# Tuning a nanobody against a YlxR domain protein

How can a binder cover greasy side chains and exposed backbone while accommodating both positive and negative charges nearby? This is the problem posed by a site on a YlxR domain-containing protein from Actinomycetes, where strands, loops and a helix meet.

Target sequence: MTAEPVRTCVGCRSRSETAGLLRVVAVPASASSAESSVGHLVVVDPRHRLPGRGAWVHPSTECVALADQRRAFGRALRLSGIVDCTAVHEYVDSSGPGGVTELPAGGQR

Starting nanobody: QVQLVESGGGLVQAGGSLRLSCAASGSISDISFMGWYRQAPGKQRELVAAIAYGDTIYYADSVKGRFTLSRDNAKNTVYLQMNSLKPEDTAVYYCNVLDDGEYWGQGTQVTVSS

In silico complex, binder last:
Amino acid sequence: MTAEPVRTCVGCRSRSETAGLLRVVAVPASASSAESSVGHLVVVDPRHRLPGRGAWVHPSTECVALADQRRAFGRALRLSGIVDCTAVHEYVDSSGPGGVTELPAGGQR
Amino acid sequence: QVQLVESGGGLVQAGGSLRLSCAASGSISDISFMGWYRQAPGKQRELVAAIAYGDTIYYADSVKGRFTLSRDNAKNTVYLQMNSLKPEDTAVYYCNVLDDGEYWGQGTQVTVSS
Repeated sequence: MTAEPVRTCVGCRSRSETAGLLRVVAVPASASSAESSVGHLVVVDPRHRLPGRGAWVHPSTECVALADQRRAFGRALRLSGIVDCTAVHEYVDSSGPGGVTELPAGGQR
Repeated sequence: QVQLVESGGGLVQAGGSLRLSCAASGSISDISFMGWYRQAPGKQRELVAAIAYGDTIYYADSVKGRFTLSRDNAKNTVYLQMNSLKPEDTAVYYCNVLDDGEYWGQGTQVTVSS
């Protein structure tokens, strides 16, 4: 096996080897530009198999939250309109311990 | 290669129900994305319902509460149960799979009369 390519995490903006990153791709949902309709879904591609343009994010709740908050998935995937990232959040929330969150309640999930 | 066979379409009165099936030649338990799109005449194709990796399910707002997606891994088949059908649900429905490529079924017509 050769060395992994390096990509930028769209959440924290740090570069990492792809073995440490989660690839995500977009699928179209609606062509409507209505404010209430989702234009694209972002789906996870853990095996790096899905066709099309991808974006990369650390598989952590922190980096996914940053990417979502900054609308970085839509920018990296060249999307307009509402982008539904629910699948990415569910993946990182269920795959293992979430990132450390500095909340007043500390450590509750 | 994945081949997809759709069935279950037809003509139904408003308020009625239909169940669409999409049978795949490969295992659907490992498929990263499998979805139903629909396209009405003169309209653009839209995603209706999908199962994504990790069994995450999406429904378009226009069908939430009326349509239910389910999967039978033993038959490599995904079902779309469509209840409380409305004339605006009239469209050709296409099964779509994303894996190491993109695969589409031939489409099945659903017509809902008022």

Every structure and binding outcome here is computed rather than measured. Numbering is sequential along each chain, without an antibody scheme. Each mutant is made from, and compared with, the template, meaning the best design so far.

## 1. G54→R and D99→Y

Q: What follows from G54→R in CDR2 together with D99→Y in CDR3?

A: The mutant ranks higher and becomes the template. Binder position 99 trades a salt bridge with target R49 for packing against target R47, while R54 grazes target S94, where glycine had no steady partner. Binder S32 leaves target L50 to hydrogen-bond with the target's V44 backbone, and binder L98 takes over L50. Binder T56 meets target T86 but loses its bond to E90. Neither swap can be credited alone.

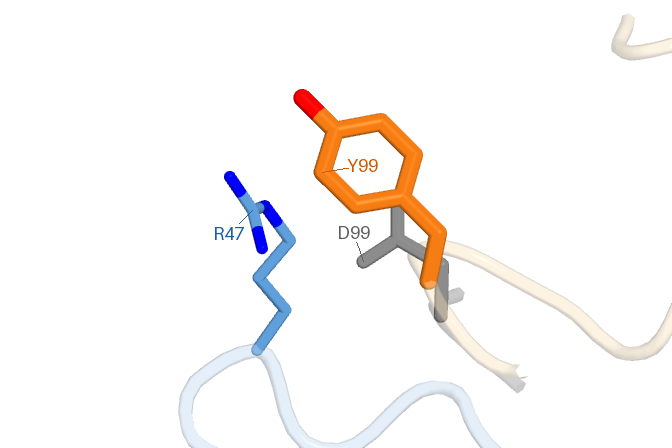
D99→Y beside target R47, with the old binder laid onto the new pose, the old side chain gray, the new one orange and the target blue. Here and below, any dashes link polar atoms that lie close in one sampled model; the text follows the consensus of the predictions, so the two can differ.

## 2. Y99→S

Q: How does Y99→S in CDR3 fare?

A: It ranks lower. Tyrosine lies against target R47, whereas serine only brushes target L50. Both carry a hydroxyl, so the ring's broad surface is probably what suits the arginine.

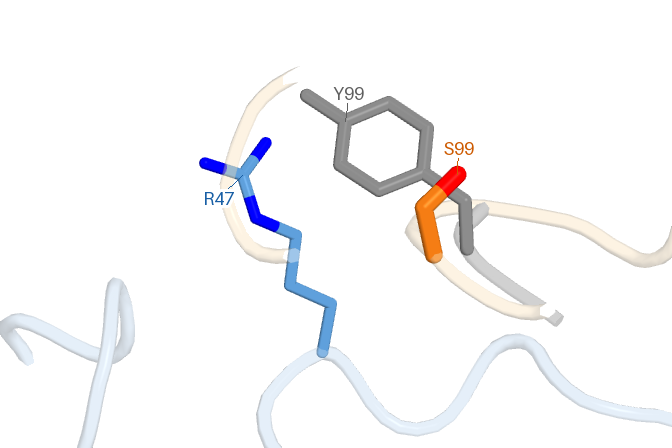
Y99→S beside target R47.

## 3. Y53→F

Q: What does removing a CDR2 hydroxyl with Y53→F do?

A: The ranking is about level, and the template stays. Either ring rests against target V44, E90 and Y91, suggesting that the hydroxyl adds little.

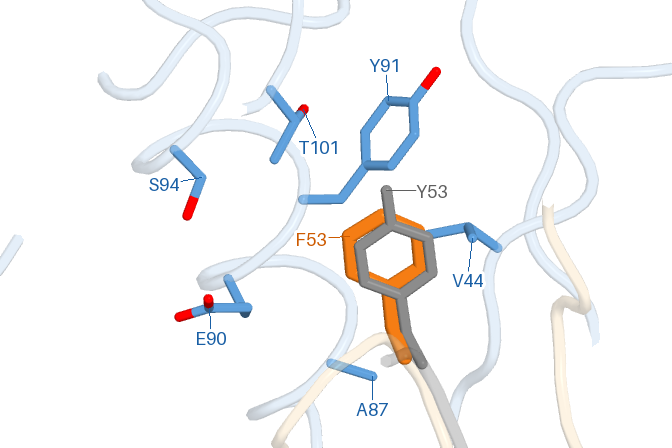
Y53→F among target residues including V44, E90 and Y91.

## 4. D30→T and S32→H

Q: Where do the CDR1 swaps D30→T and S32→H place the design?

A: Far lower than the template. Binder position 30 loses a faint contact with target R47. Histidine leans on target P46 and R47 in place of serine's hydrogen bond to the V44 backbone, and the binder shifts. It may be too bulky to sit so near the target's main chain, though the two swaps are not separated.

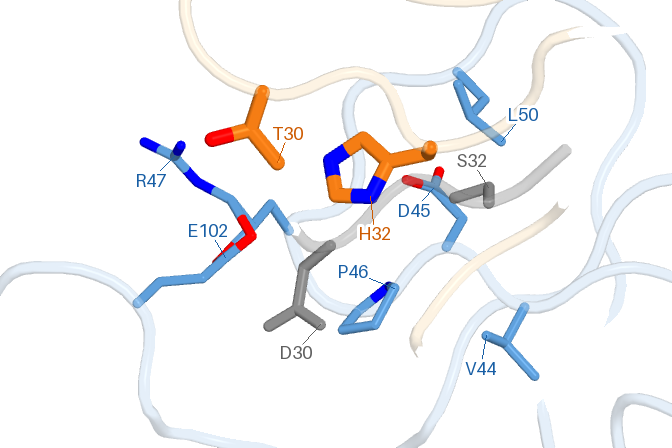
S32→H and D30→T near target V44, D45, P46 and R47.

## 5. D100→Q

Q: What is the effect of D100→Q in CDR3?

A: This mutant ranks far lower. Aspartate only skims target R47 and R49, and glutamine skims R49 and L50, so the contacts do not explain so large a drop. One possibility is lost longer-range attraction between the acid and the arginines.

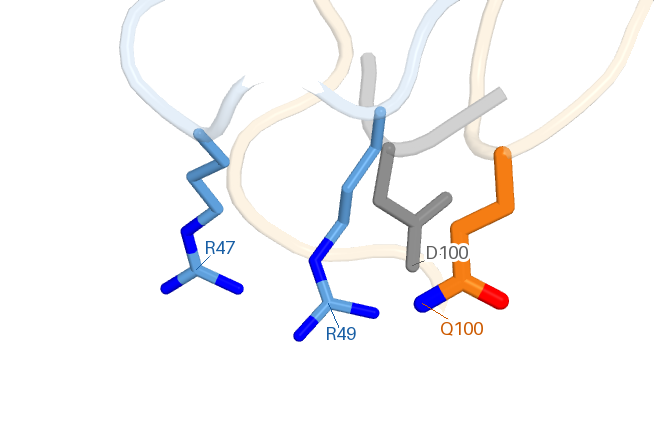
D100→Q near target R47 and R49.

## 6. D55→N

Q: How does turning an acid into an amide with D55→N in CDR2 compare?

A: It ranks higher, and N55 joins R54 and Y99 in the template. Aspartate has no steady partner, but asparagine hydrogen-bonds to target E90 twice, once through backbone. Neighbouring binder T56 gains two bonds to E90 as well. The swap plausibly removes repulsion between two acids while supplying a hydrogen-bond donor of similar size.

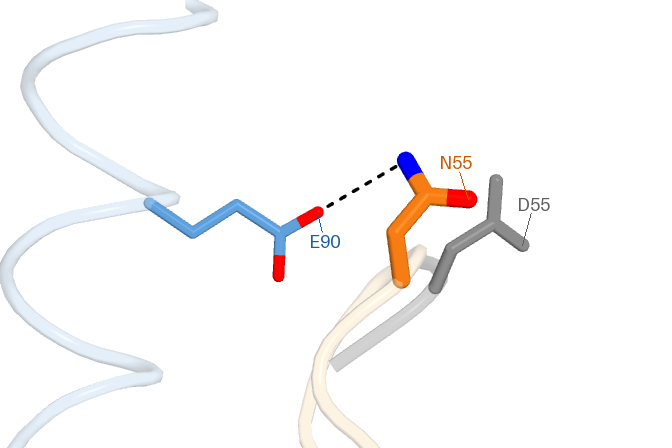
D55→N beside target E90.

## 7. R54→W

Q: What comes of R54→W in CDR2?

A: Tryptophan ranks lower. Arginine lightly touches target E90 and S94, and tryptophan keeps only the touch on E90. With so little contact either way, the loss of positive charge near that glutamate is a likely cause.

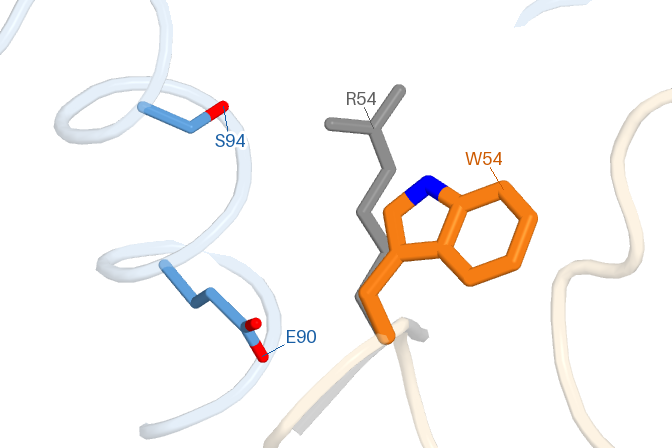
R54→W near target E90 and S94.

## 8. F33→E and Y58→H

Q: How does F33→E in CDR1 fare alongside Y58→H in CDR2?

A: The pair ranks far lower, and the binder cannot be placed reliably. In the template, F33 covers target V27 and V43, while Y58 covers target A29 and L41. Charged or more polar replacements probably suit this nonpolar patch poorly, although each swap's share is unknown.

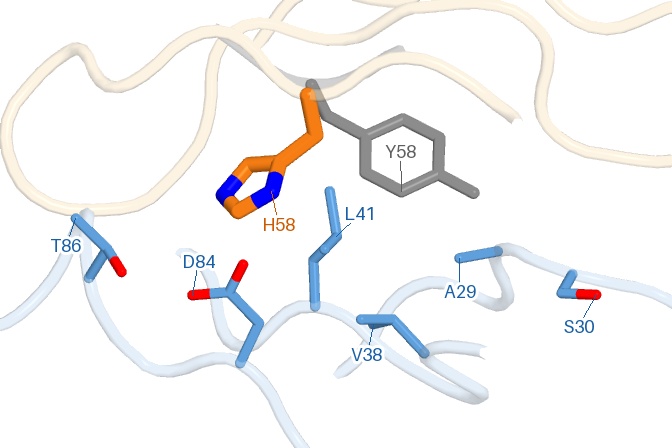
Y58→H laid onto the template's pose, near target A29, S30, V38 and L41.

## 9. R54→G and E102→Y

Q: What happens with R54→G in CDR2 plus E102→Y in CDR3?

A: The design ranks lower. Glycine gives up arginine's light contacts with the target helix, while either residue at binder position 102 rests on target P51. Some packing appears elsewhere, but binder F33 loses target V43, and binder N55 loses its backbone bond with target E90. Removing the positive charge may again matter, though E102→Y could contribute.

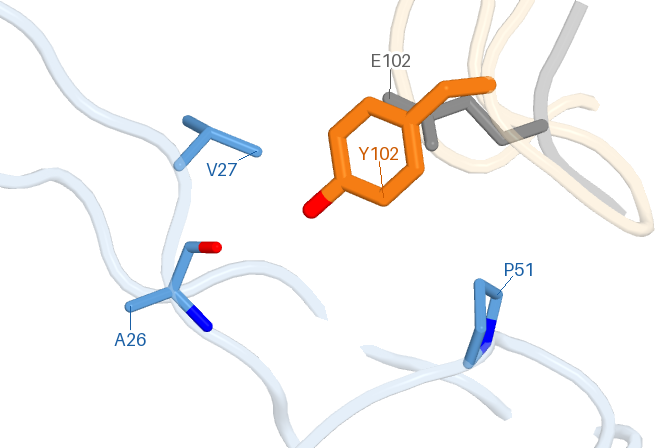
E102→Y near target A26, V27 and P51.

## 10. S32→D and Y99→H

Q: Where does a mutant with S32→D in CDR1 and Y99→H in CDR3 rank?

A: Much lower. Aspartate lacks serine's bond to the target V44 backbone and sits against target L50, close to the like charge of D45. Histidine bonds to target R49, replacing tyrosine's packing and hydrogen bond with R47. The binder shifts, and its N55 releases target E90. Repulsion is a reasonable suspect, but either swap could be responsible.

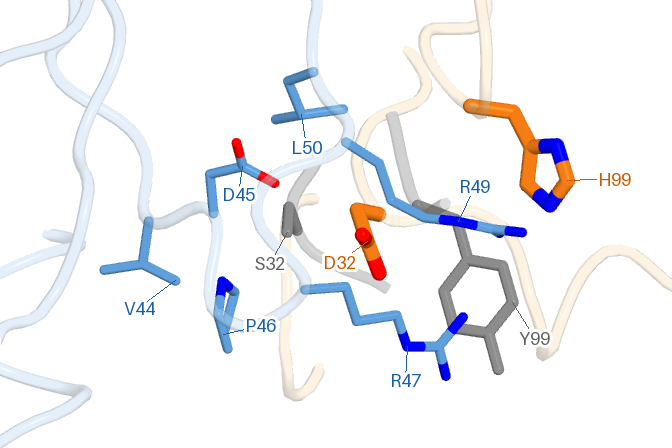
S32→D and Y99→H near target V44, D45, R47, R49 and L50.

## 11. S29→N and T56→G

Q: What do S29→N in CDR1 and T56→G in CDR2 do together?

A: They move the design lower in rank. Asparagine turns a glancing contact with target R47 into two hydrogen bonds. Glycine keeps the backbone bond with target E90, but loses threonine's other bond to it and the packing on target T86 and A87. The losses on the helix may outweigh the new bonds.

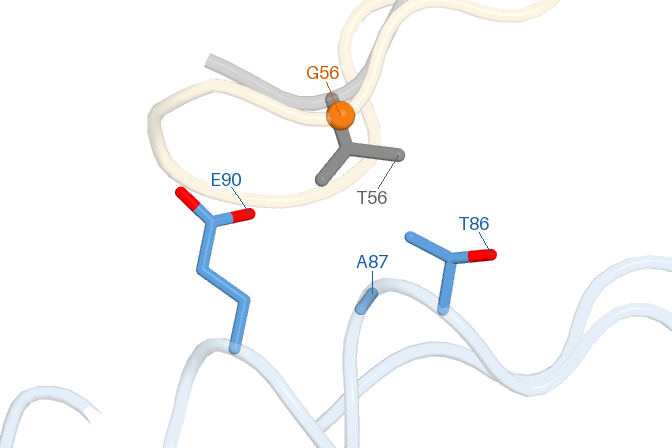
T56→G beside target T86, A87 and E90.

## 12. F33→G

Q: How does the single CDR1 swap F33→G turn out?

A: It ranks far lower, with no trustworthy model of the complex. Glycine has no side chain to replace the ring lying over target V27 and V43. Because this swap stands alone, it shows that the position matters, probably as a hydrophobic anchor.

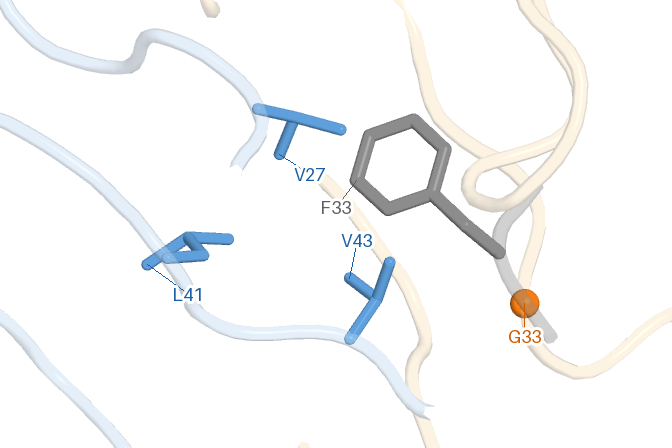
F33→G laid onto the template's pose, near target V27, L41 and V43.

## 13. S32→R and L98→A

Q: What results from S32→R in CDR1 with L98→A in CDR3?

A: The ranking is far lower, and the binder's placement becomes uncertain. The template's S32 bonds to the target V44 backbone, and its L98 sits against target L50. Arginine may crowd the first site while alanine falls short of the second. All three larger replacements for S32 accompany steep drops, though always with a second swap.

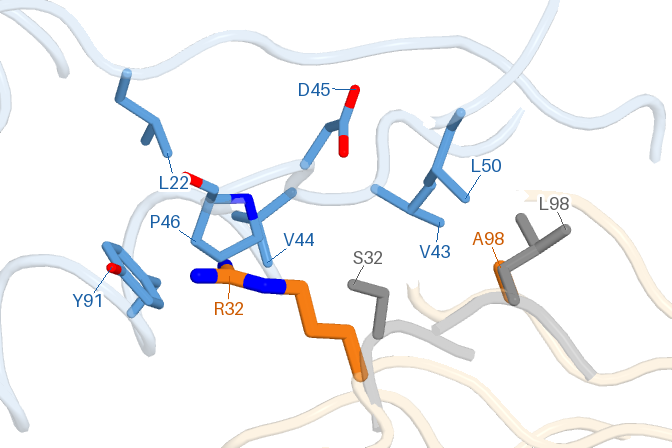
S32→R and L98→A laid onto the template's pose, near target V44, D45, P46 and L50.

## 14. R54→D

Q: What does reversing a CDR2 charge with R54→D do?

A: The mutant ranks far lower and yields no dependable arrangement of the two proteins. Arginine's slight contacts with target E90 and S94 hardly account for that, but charge could. Near the glutamate, positive arginine ranks best, mutants with neutral tryptophan or glycine lower, and negative aspartate lowest.

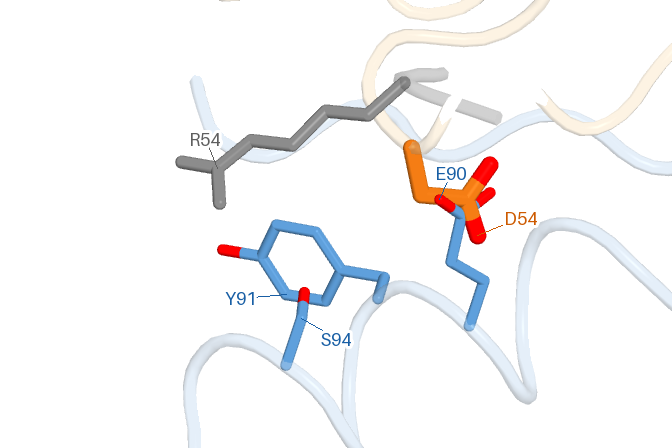
R54→D laid onto the template's pose, near target E90, Y91 and S94.

## 15. Y58→L

Q: How does Y58→L in CDR2 compare with the template?

A: Leucine ranks lower. It keeps tyrosine's contact with target L41 but misses A29. Binder F33 replaces binder L47 against L41, and binder D100 gains a backbone bond with target R49. Hydrophobicity alone seems insufficient here, perhaps because it takes a longer, flatter side chain to span both target residues.

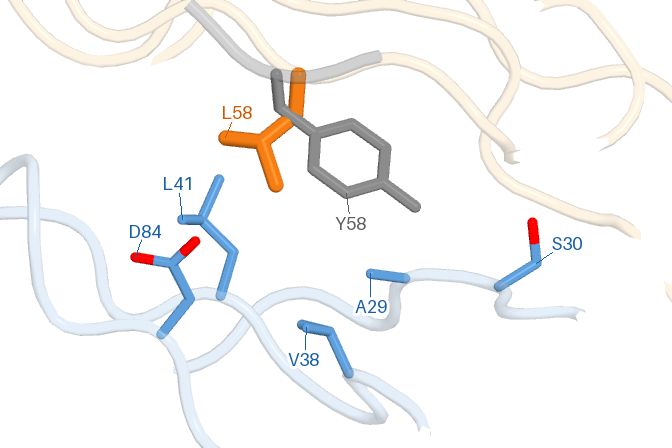
Y58→L near target A29, S30, V38 and L41.

## 16. T56→I

Q: What is the outcome of T56→I in CDR2?

A: This swap ranks lower. Isoleucine presses against target T86 and E90 but loses A87, and the hydrogen bonds from binder positions 55 and 56 to E90 all disappear. Like glycine, it lacks a hydroxyl, which suggests that threonine suits this helix by combining compact packing with a donor.

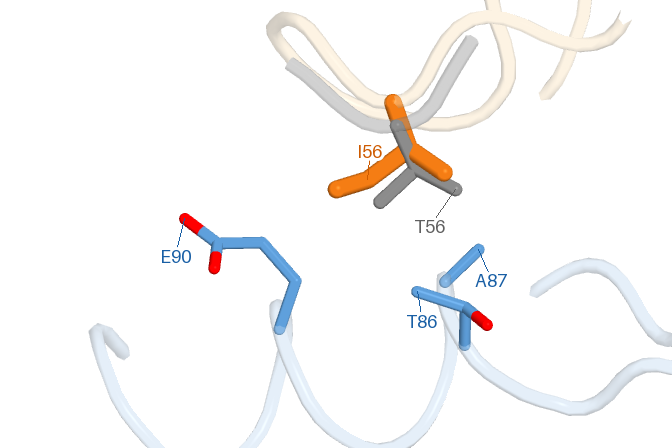
T56→I beside target T86, A87 and E90.

## What this target wants from a binder

The best design is mutant 6, carrying G54→R, D55→N and D99→Y. It ranks far higher than the start, and its interface is predicted with confidence.

Final sequence: QVQLVESGGGLVQAGGSLRLSCAASGSISDISFMGWYRQAPGKQRELVAAIAYRNTIYYADSVKGRFTLSRDNAKNTVYLQMNSLKPEDTAVYYCNVLYDGEYWGQGTQVTVSS

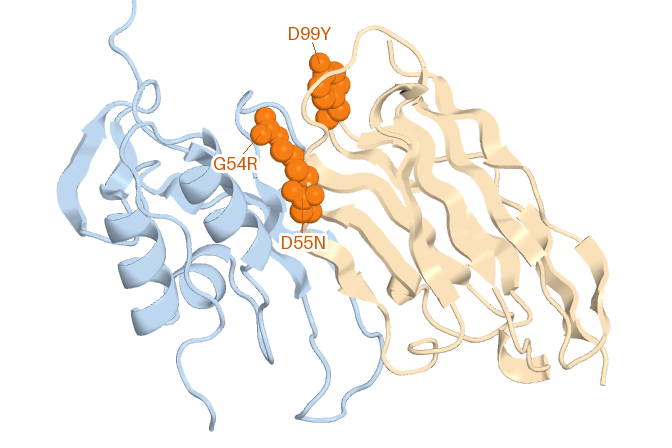
The final complex, with the target pale blue, the binder pale orange and the side chains that differ from the start as orange spheres.

Over the target's nonpolar patch of V27, A29, L41 and V43, the predictions favor aromatic rings at binder positions 33 and 58. At binder position 53, tyrosine and phenylalanine serve about equally. Framework Y37 and L47 bond to the target backbone at P28 and A29, though no swap tests them.

Around target E90, the predictions favor hydrogen-bond donors and positive charge, supplied by binder N55, T56 and R54. Along the target's arginine-bearing loop, they favor a tyrosine ring at binder position 99 and an acid at 100. Small, polar S32 against the target V44 backbone and nonpolar L98 against target L50 also look worth keeping, on the weaker evidence of paired swaps.

The changes to avoid, by these predictions, are acids at binder positions 54 and 55, loss of the rings at 33, 58 or 99, loss of the hydroxyl at 56 or the acid at 100, and probably bulk or charge at 32.